# A minibinder for a DUF3783 protein

The target is a DUF3783 domain-containing protein from Gemmiger.

Target sequence: MKAHIVREPRCVLLWRVGADTPGYDALQRIARANKVQLRCVADGDLGALVGDLCAGRPAPDCAPLLAVPDTPALILSGMRHDNGELSAFLDTLKTAGFAVPVRCMVTPTNKSWTLAQLLMELAREHEAVTGKAEP

Starting minibinder: GEKENIVKVKVEYGDRGIEFEYNKKTDELDEPLFIYEPYEEDYEYEPIDEKKHKKAIRKILRIARRLNKKGYPIKIYFEDKGKKYYKEFQ

Predicted structure:
């Protein structure tokens, strides 16, 4: 058994990504190989803090009535950005045929946002960067 | 992974960042990764040589101009074969 000091849990929150998503089996295989927990999040989680969701803590018993985008997203926690670990993980997924257009890293800034806040901001910024409106 | 055809690009806009990979062989810019923190300042960067990275710079400046029009100051970092390059504008 190997002990690690990890500041953020190693996980990926999956919004609108599941068994019917092309390449999902590859995502599961690659996440397992990299000791990354996959956590499916749903509408009931929209009021929960991103950091709590990444840690597997229970969501509040309150789901606000929000119109959030249905665009699939990956919210990536715990993998090192500065040494290329996160980039290598994403490249491995792409090579294996799994890709979604919206991806972000969990940071000290956004881990205190609700899932709804993060998803709405991601959609706005993705459109600003790509010039492509979200559905 | 390290690839000779890949240029790593980071765009900082205000207090946020995005990352892209540009493939020199296919002339394709990959999907962005959104980072909700600024990058650390790095004085090791050289000015961008526009002749060397002409196609990548054109694609990235289009994105950077859209962000700049929304009021963000822009910093662009390129890394190609271990060499680092920098450009900024208000």
């Amino acid at each position: 058994m190997k002990a690690h000091i990890v500041r953020e849990p190693r996980c990926v929150l999956l919004w609108r990504v599941g068994a019917d998503t092309p390449g999902y089996d590859a995502l599961q295989r690659i996440a397992r190989a990299n000791k990354v927990q996959l956590r499916c999040v749903a509408d009931g989680d929209l009021g929960a803090l991103v950091g709590d969701l990444c840690a597997g803590r229970p969501a509040p018993d309150c789901a606000p009535l929000l119109a959030v985008p249905d665009t699939p997203a990956l919210i990536l926690s715990g993998m090192r950005h500065d040494n290329g670990e996160l980039s290598a993980f994403l490249d491995t997924l792409k090579t294996a045929g799994f890709a979604v257009p919206v991806r972000c890293m969990v940071t000290p800034t956004n881990k205190s946002w609700t899932l709804a806040q993060l998803l709405m901001e991601l959609a706005r910024e993705h459109e600003a960067v790509t010039g492509k409106a979200e559905p | 992974g390290e690839k000779e055809n890949i240029v790593k690009v980071k765009v900082e806009y205000g207090d946020r960042g995005i990352e892209f990979e540009y493939n020199k062989k296919t002339d394709e810019l990959d999907e962005p990764l959104f980072i909700y923190e600024p990058y650390e300042e790095d004085y090791e960067y050289e000015p961008i040589d526009e002749k060397k990275h002409k196609k990548a710079i054109r694609k990235i400046l289009r994105i950077a101009r859209r962000l700049n029009k929304k009021g963000y100051p822009i910093k662009i970092y390129f890394e190609d074969k271990g060499k680092k390059y920098y450009k900024e504008f208000q």

All structures and binding outcomes described here are computed predictions, not measurements.

## The loop after strand 4 and the binder's periphery

The first step sets E37F against the starting design, which serves as the template until a variant betters it. The predicted advantage goes to the template. In the loop after the binder's fourth strand, E37 rests against the target's T107 and P108. F37 lies on T109 instead, and the binder's P32 and Y36 lose backbone hydrogen bonds to the target. A bulky ring seems to fit poorly beside this largely polar loop.

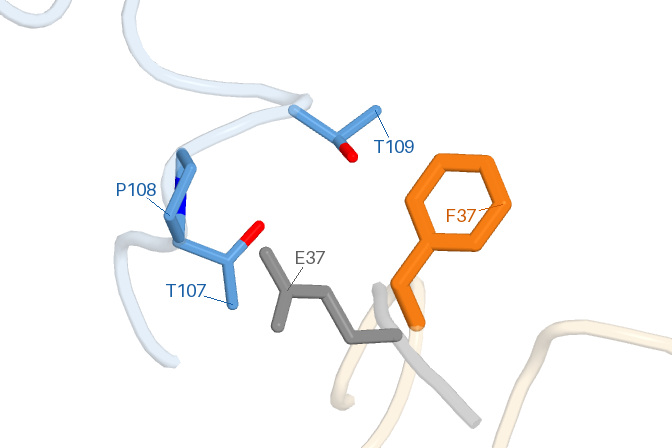
E37F beside the target's T107, P108 and T109, with the old side chain gray, the new one orange and target residues blue. These views use one predicted model apiece and draw its polar contacts as dashes; only those that persist from model to model count as bonds in the text.

Next, the binder is changed by E21R, with no net effect on predicted binding. On strand 2, E21 sits near the like charge of the target's D91, and arginine turns that repulsion into a salt bridge. The pairing brings no evident benefit, perhaps because water screens it, and the swap is not kept.

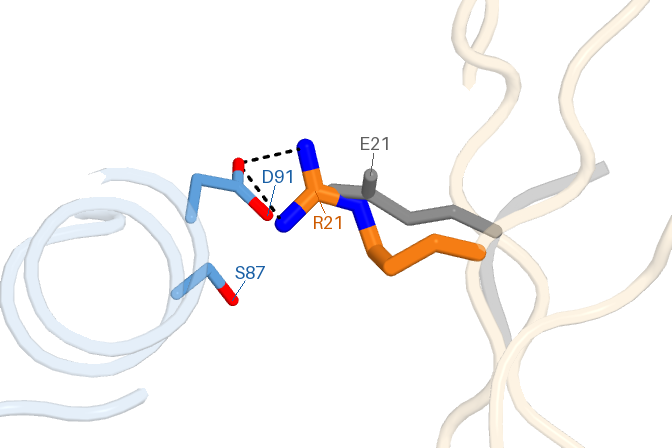
E21R with the target's S87 and D91.

Under V7I, computed affinity holds steady. Neither side chain at this strand 1 position makes lasting contact with the target, so the extra methylene has nothing there to grip. V7 stays.

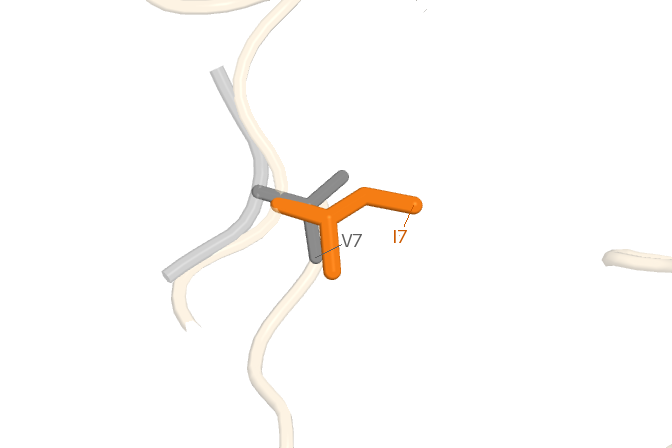
V7I, with no target residue near enough to draw.

With E37Q, predicted binding comes out about equal to the template's, and E37 remains. Glutamine keeps the contact with the target's T107, though not with P108. The charge therefore appears dispensable, and the earlier cost of phenylalanine more likely reflects its shape or lack of polarity. The binder's Y36 again loses its hydrogen bond to T109, so that loss alone hardly explains the first step.

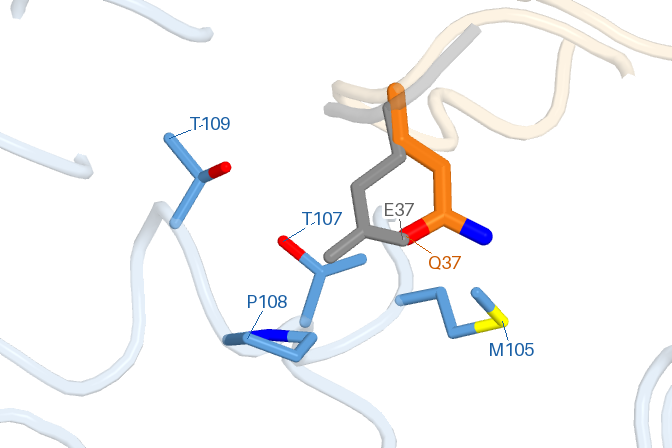
E37Q with the target's M105, T107, P108 and T109.

## The binder's helix

In terms of modelled binding, I63F is a step backward from the template. Both side chains reach from the binder's helix to the target's V129. With the ring in place, however, the binder's F20 loses touch with V129, and its E31 with the target's P101. The larger residue may crowd a small hydrophobic patch that several side chains share.

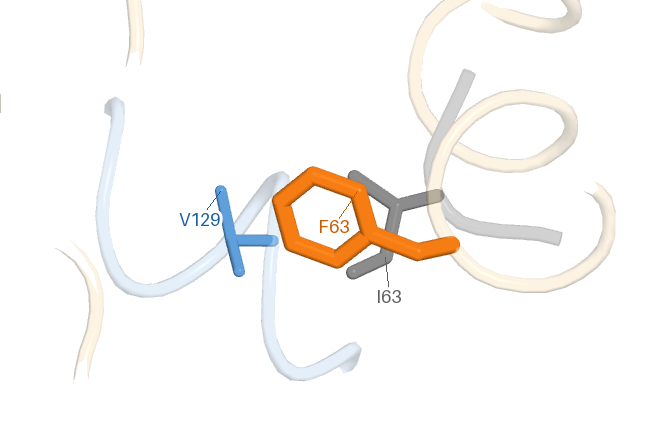
I63F next to the target's V129.

L67I against the template is a predicted tie. One helical turn further on, L67 only grazes the target's A128 and V129, whereas isoleucine settles against E125 and A128. Elsewhere, the binder's E31 gains a salt bridge to the target's K94, while its R66 loses a hydrogen bond to the V129 backbone. Gains and losses apparently cancel, and the template stands.

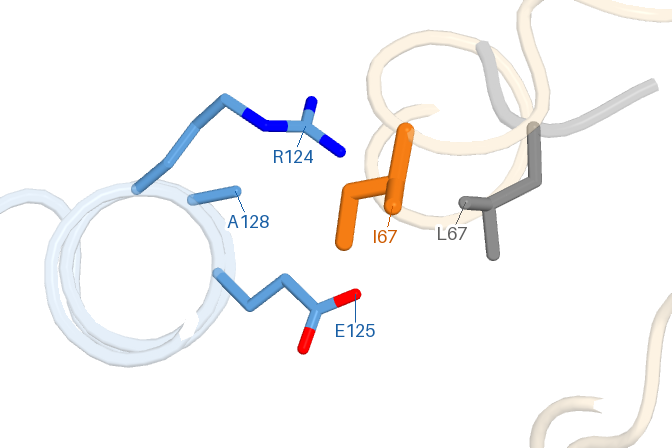
L67I with the target's R124, E125 and A128, the old binder overlaid on the new pose.

## Strand 4 and the target's strand

The swap E31P brings a predicted enhancement of binding. In the loop leading into strand 4, E31 touches the target's P101 and hydrogen-bonds through its backbone to R103. Proline keeps both contacts and adds the target's V100. The binder's P32 now pairs backbone to backbone with R103, and its F34 reaches V102. A rigid, nonpolar ring plausibly suits this hydrophobic spot and steadies the approach to the target's strand. This variant becomes the template.

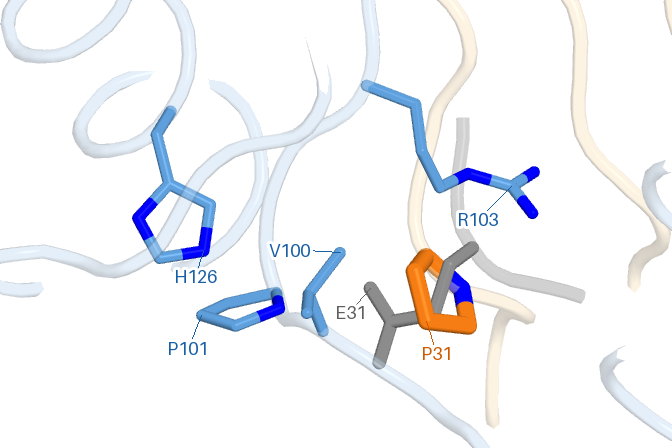
E31P with the target's V100, P101, R103 and H126.

Under F34M, predicted affinity falls steeply. F34, on strand 4, forms backbone hydrogen bonds with the target's R103 and M105, while its ring lies among V102, C104, L122, E125 and V129. Methionine keeps the backbone bonds but no longer reaches V102 or V129. In this arrangement, a slim, flexible chain seems unable to fill the space between the target's strand and helix as the ring does.

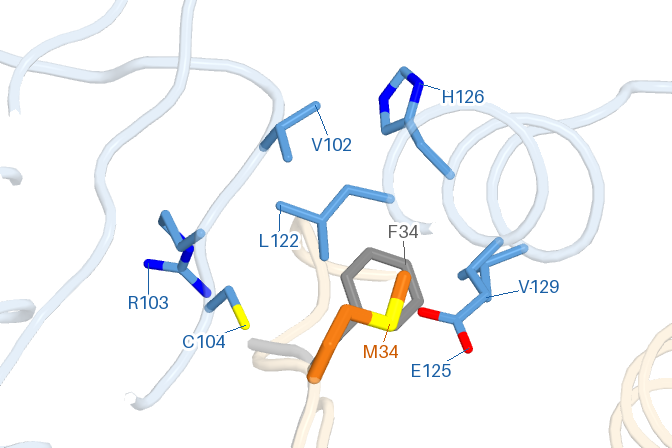
F34M among the target's V102, R103, C104, L122, E125, H126 and V129.

With I35E, modelled binding comes out stronger than for the template. I35 lies against the target's H81 and M105. Glutamate takes over the former role of the binder's F34, pairing with the backbone of R103 and M105 and resting on C104 and L122.

Strand 4 appears to have slipped by one residue. Because side chains alternate between the faces of a strand, this changes their partners: the binder's L33 now meets the target's E125 and H126, and F34 turns toward H81, L86, L90 and R103. The gain probably comes from this whole rearrangement, since E35 itself lies near the like charge of the target's E125. The template now carries E31P/I35E.

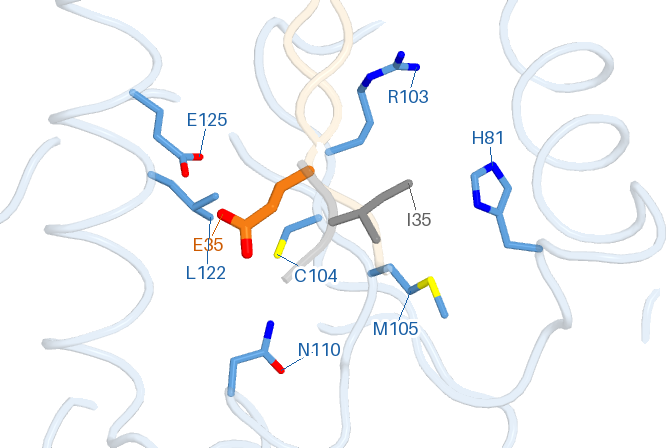
I35E with the target's H81, R103, C104, M105, N110, L122 and E125.

## In and around the paired strands

For predicted binding, Y45V is a long step backward from the template. Neither residue at this loop position has a steady contact with the target, yet the pose shifts and the binder's E35 leaves the target's C104 for H81 and M105. Direct contacts at position 45 cannot explain this. The tyrosine may support the binder's own fold.

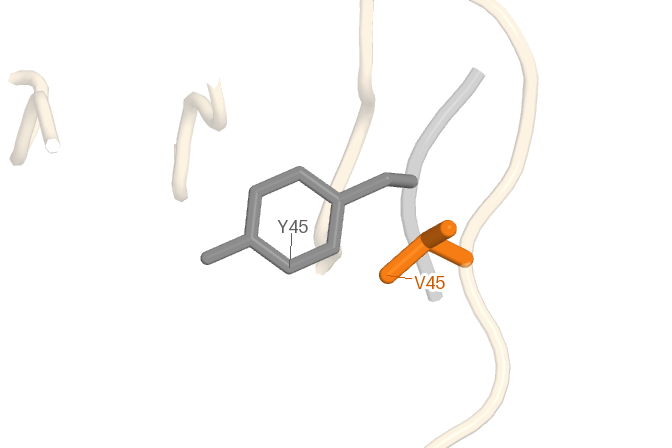
Y45V, with no target residue in drawing range.

Between L33N and the template, the computed advantage lies with the template, by a wide margin. L33, on strand 4, pairs with the backbone of the target's P101 and R103 and leans on E125 and H126. Asparagine preserves the pairing and the H126 contact, but loses E125 and a further hydrogen bond to R103. Its polar amide is probably a poor substitute for leucine's nonpolar surface against the target's helix.

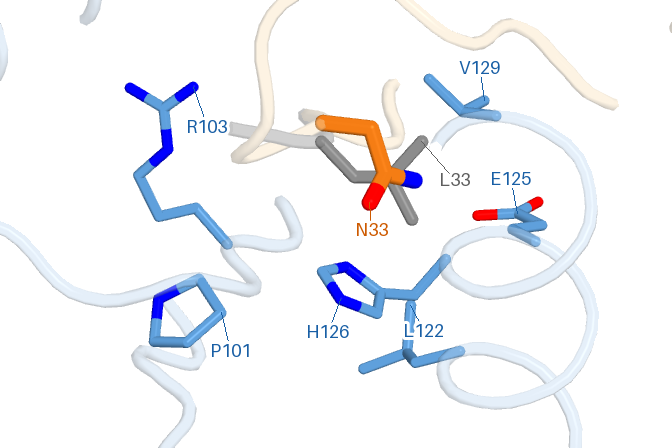
L33N with the target's P101, R103, L122, E125, H126 and V129.

The binder is next changed by L29V, and predicted binding is impaired. L29 extends from strand 3 to the target's V129, whereas valine has no stable contact with the target. It seems simply too short to make this hydrophobic connection.

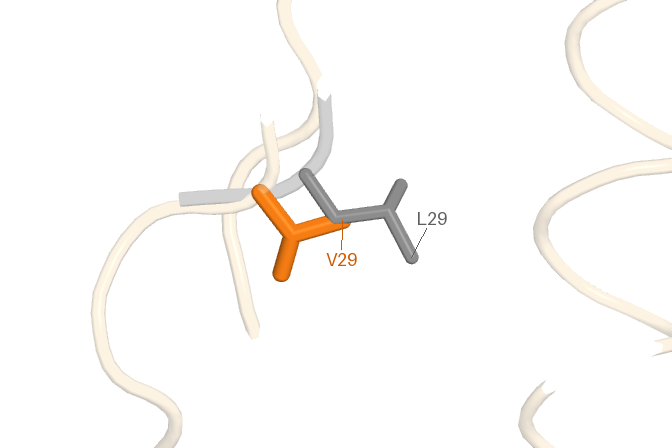
L29V, with the old binder overlaid on the new pose and no target residue close enough to show.

Under F20V, expected affinity drops sharply. F20 meets the same target residue, V129, from strand 2, and again valine falls short. The binder's E35 also loses its contact with the target's C104. The ring may both cover V129 and help hold the paired strands in position.

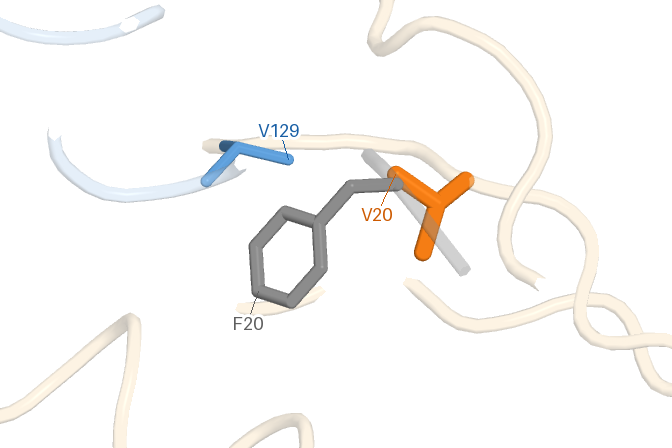
F20V beside the target's V129.

With E35G, predicted binding comes out far weaker than for the template. Glycine loses glutamate's backbone bonds to the target's R103 and M105 and its contact with L122, and only brushes C104, M105 and T107. The pose shifts, and the binder's Y39 leaves the target's H81 and D82. Removing the repulsion with the target's E125 evidently cannot make up for a missing side chain and a floppier strand.

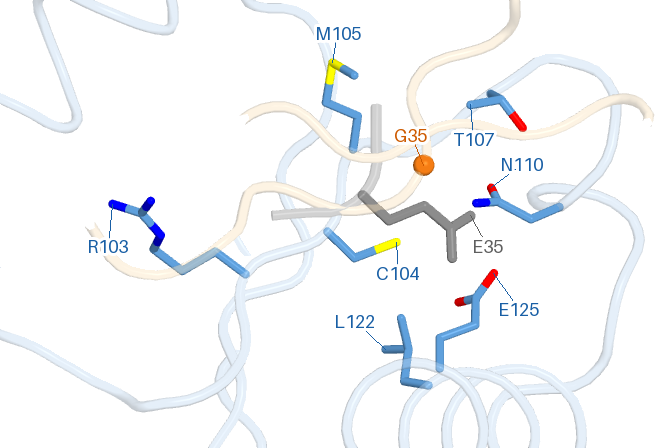
E35G with the target's R103, C104, M105, T107, N110, L122 and E125.

In modelled binding, L33I is a large step back from the template. The pose shifts, and leucine's backbone pairing with the target's P101 and R103 is lost, along with its contacts to E125 and H126. Isoleucine faces L90, R103 and M105, much as L33 did in the starting design. Taken with L33N, this suggests that the site needs leucine's shape as well as its hydrophobicity. Branching next to the backbone may hinder the fit.

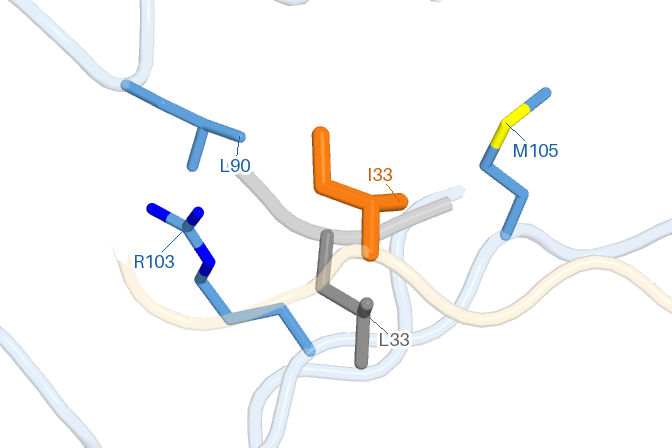
L33I with the target's L90, R103 and M105, the old binder overlaid on the new pose.

E35D against the template gives the predicted advantage to the template. Aspartate stays near the like charge of the target's E125, but loses the contacts with C104 and L122 and the backbone bonds to R103 and M105. Together with the glycine result, this suggests that glutamate's length matters, and that negative charge alone is not enough.

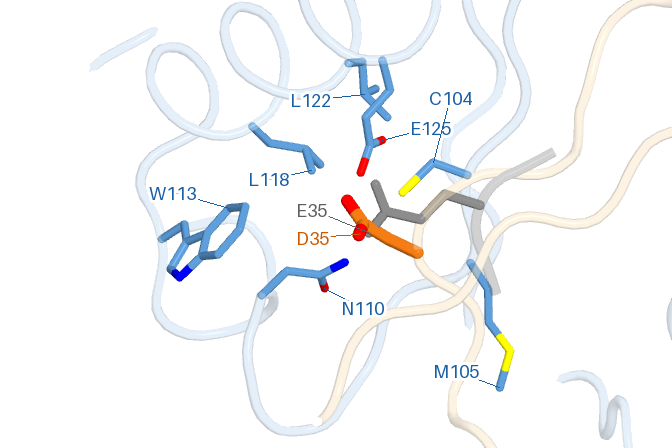
E35D with the target's C104, M105, N110, W113, L118, L122 and E125.

## What the target asks of a binder

The best design carries E31P/I35E. It is predicted to bind far better than the starting design, and its interface is modelled with confidence.

Final sequence: GEKENIVKVKVEYGDRGIEFEYNKKTDELDPPLFEYEPYEEDYEYEPIDEKKHKKAIRKILRIARRLNKKGYPIKIYFEDKGKKYYKEFQ

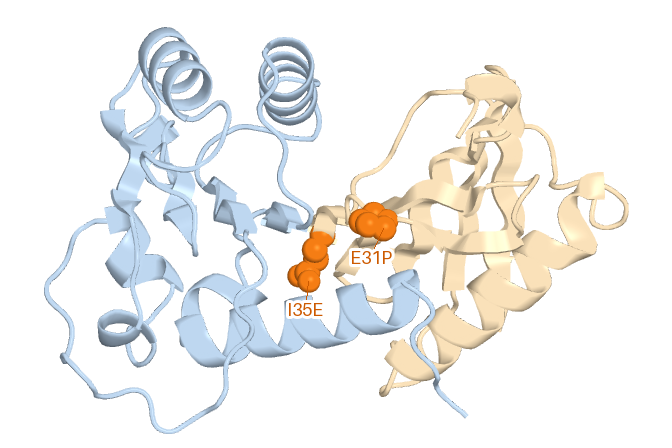
The final complex, with the target pale blue, the binder pale orange and the side chains that differ from the start as orange spheres.

The predictions favor a binder strand that pairs with the target's backbone at P101, R103 and M105. On that strand, they favor leucine at 33 against the target's helix, and glutamate at 35, long enough to reach C104 and L122. Between them, F34 covers the target's H81, L86 and L90, although its importance was tested only in the earlier arrangement. Proline at 31 also helped in that arrangement, but has no steady target contact in the final one.

Around the strand, the models favor hydrophobic side chains large enough to reach the target's V129, supplied by the binder's F20 and L29. The binder's I63 and L67 rest on the same target helix, and its R16 forms salt bridges with E121 and E125.

The predictions argue against shortening residues 20, 29 or 35, against asparagine or isoleucine at 33, and against valine in place of Y45, even though that residue lies outside the interface. In the starting arrangement, phenylalanine at 37 or 63 is also disfavored, and an added salt bridge to the target's D91 brings no predicted gain.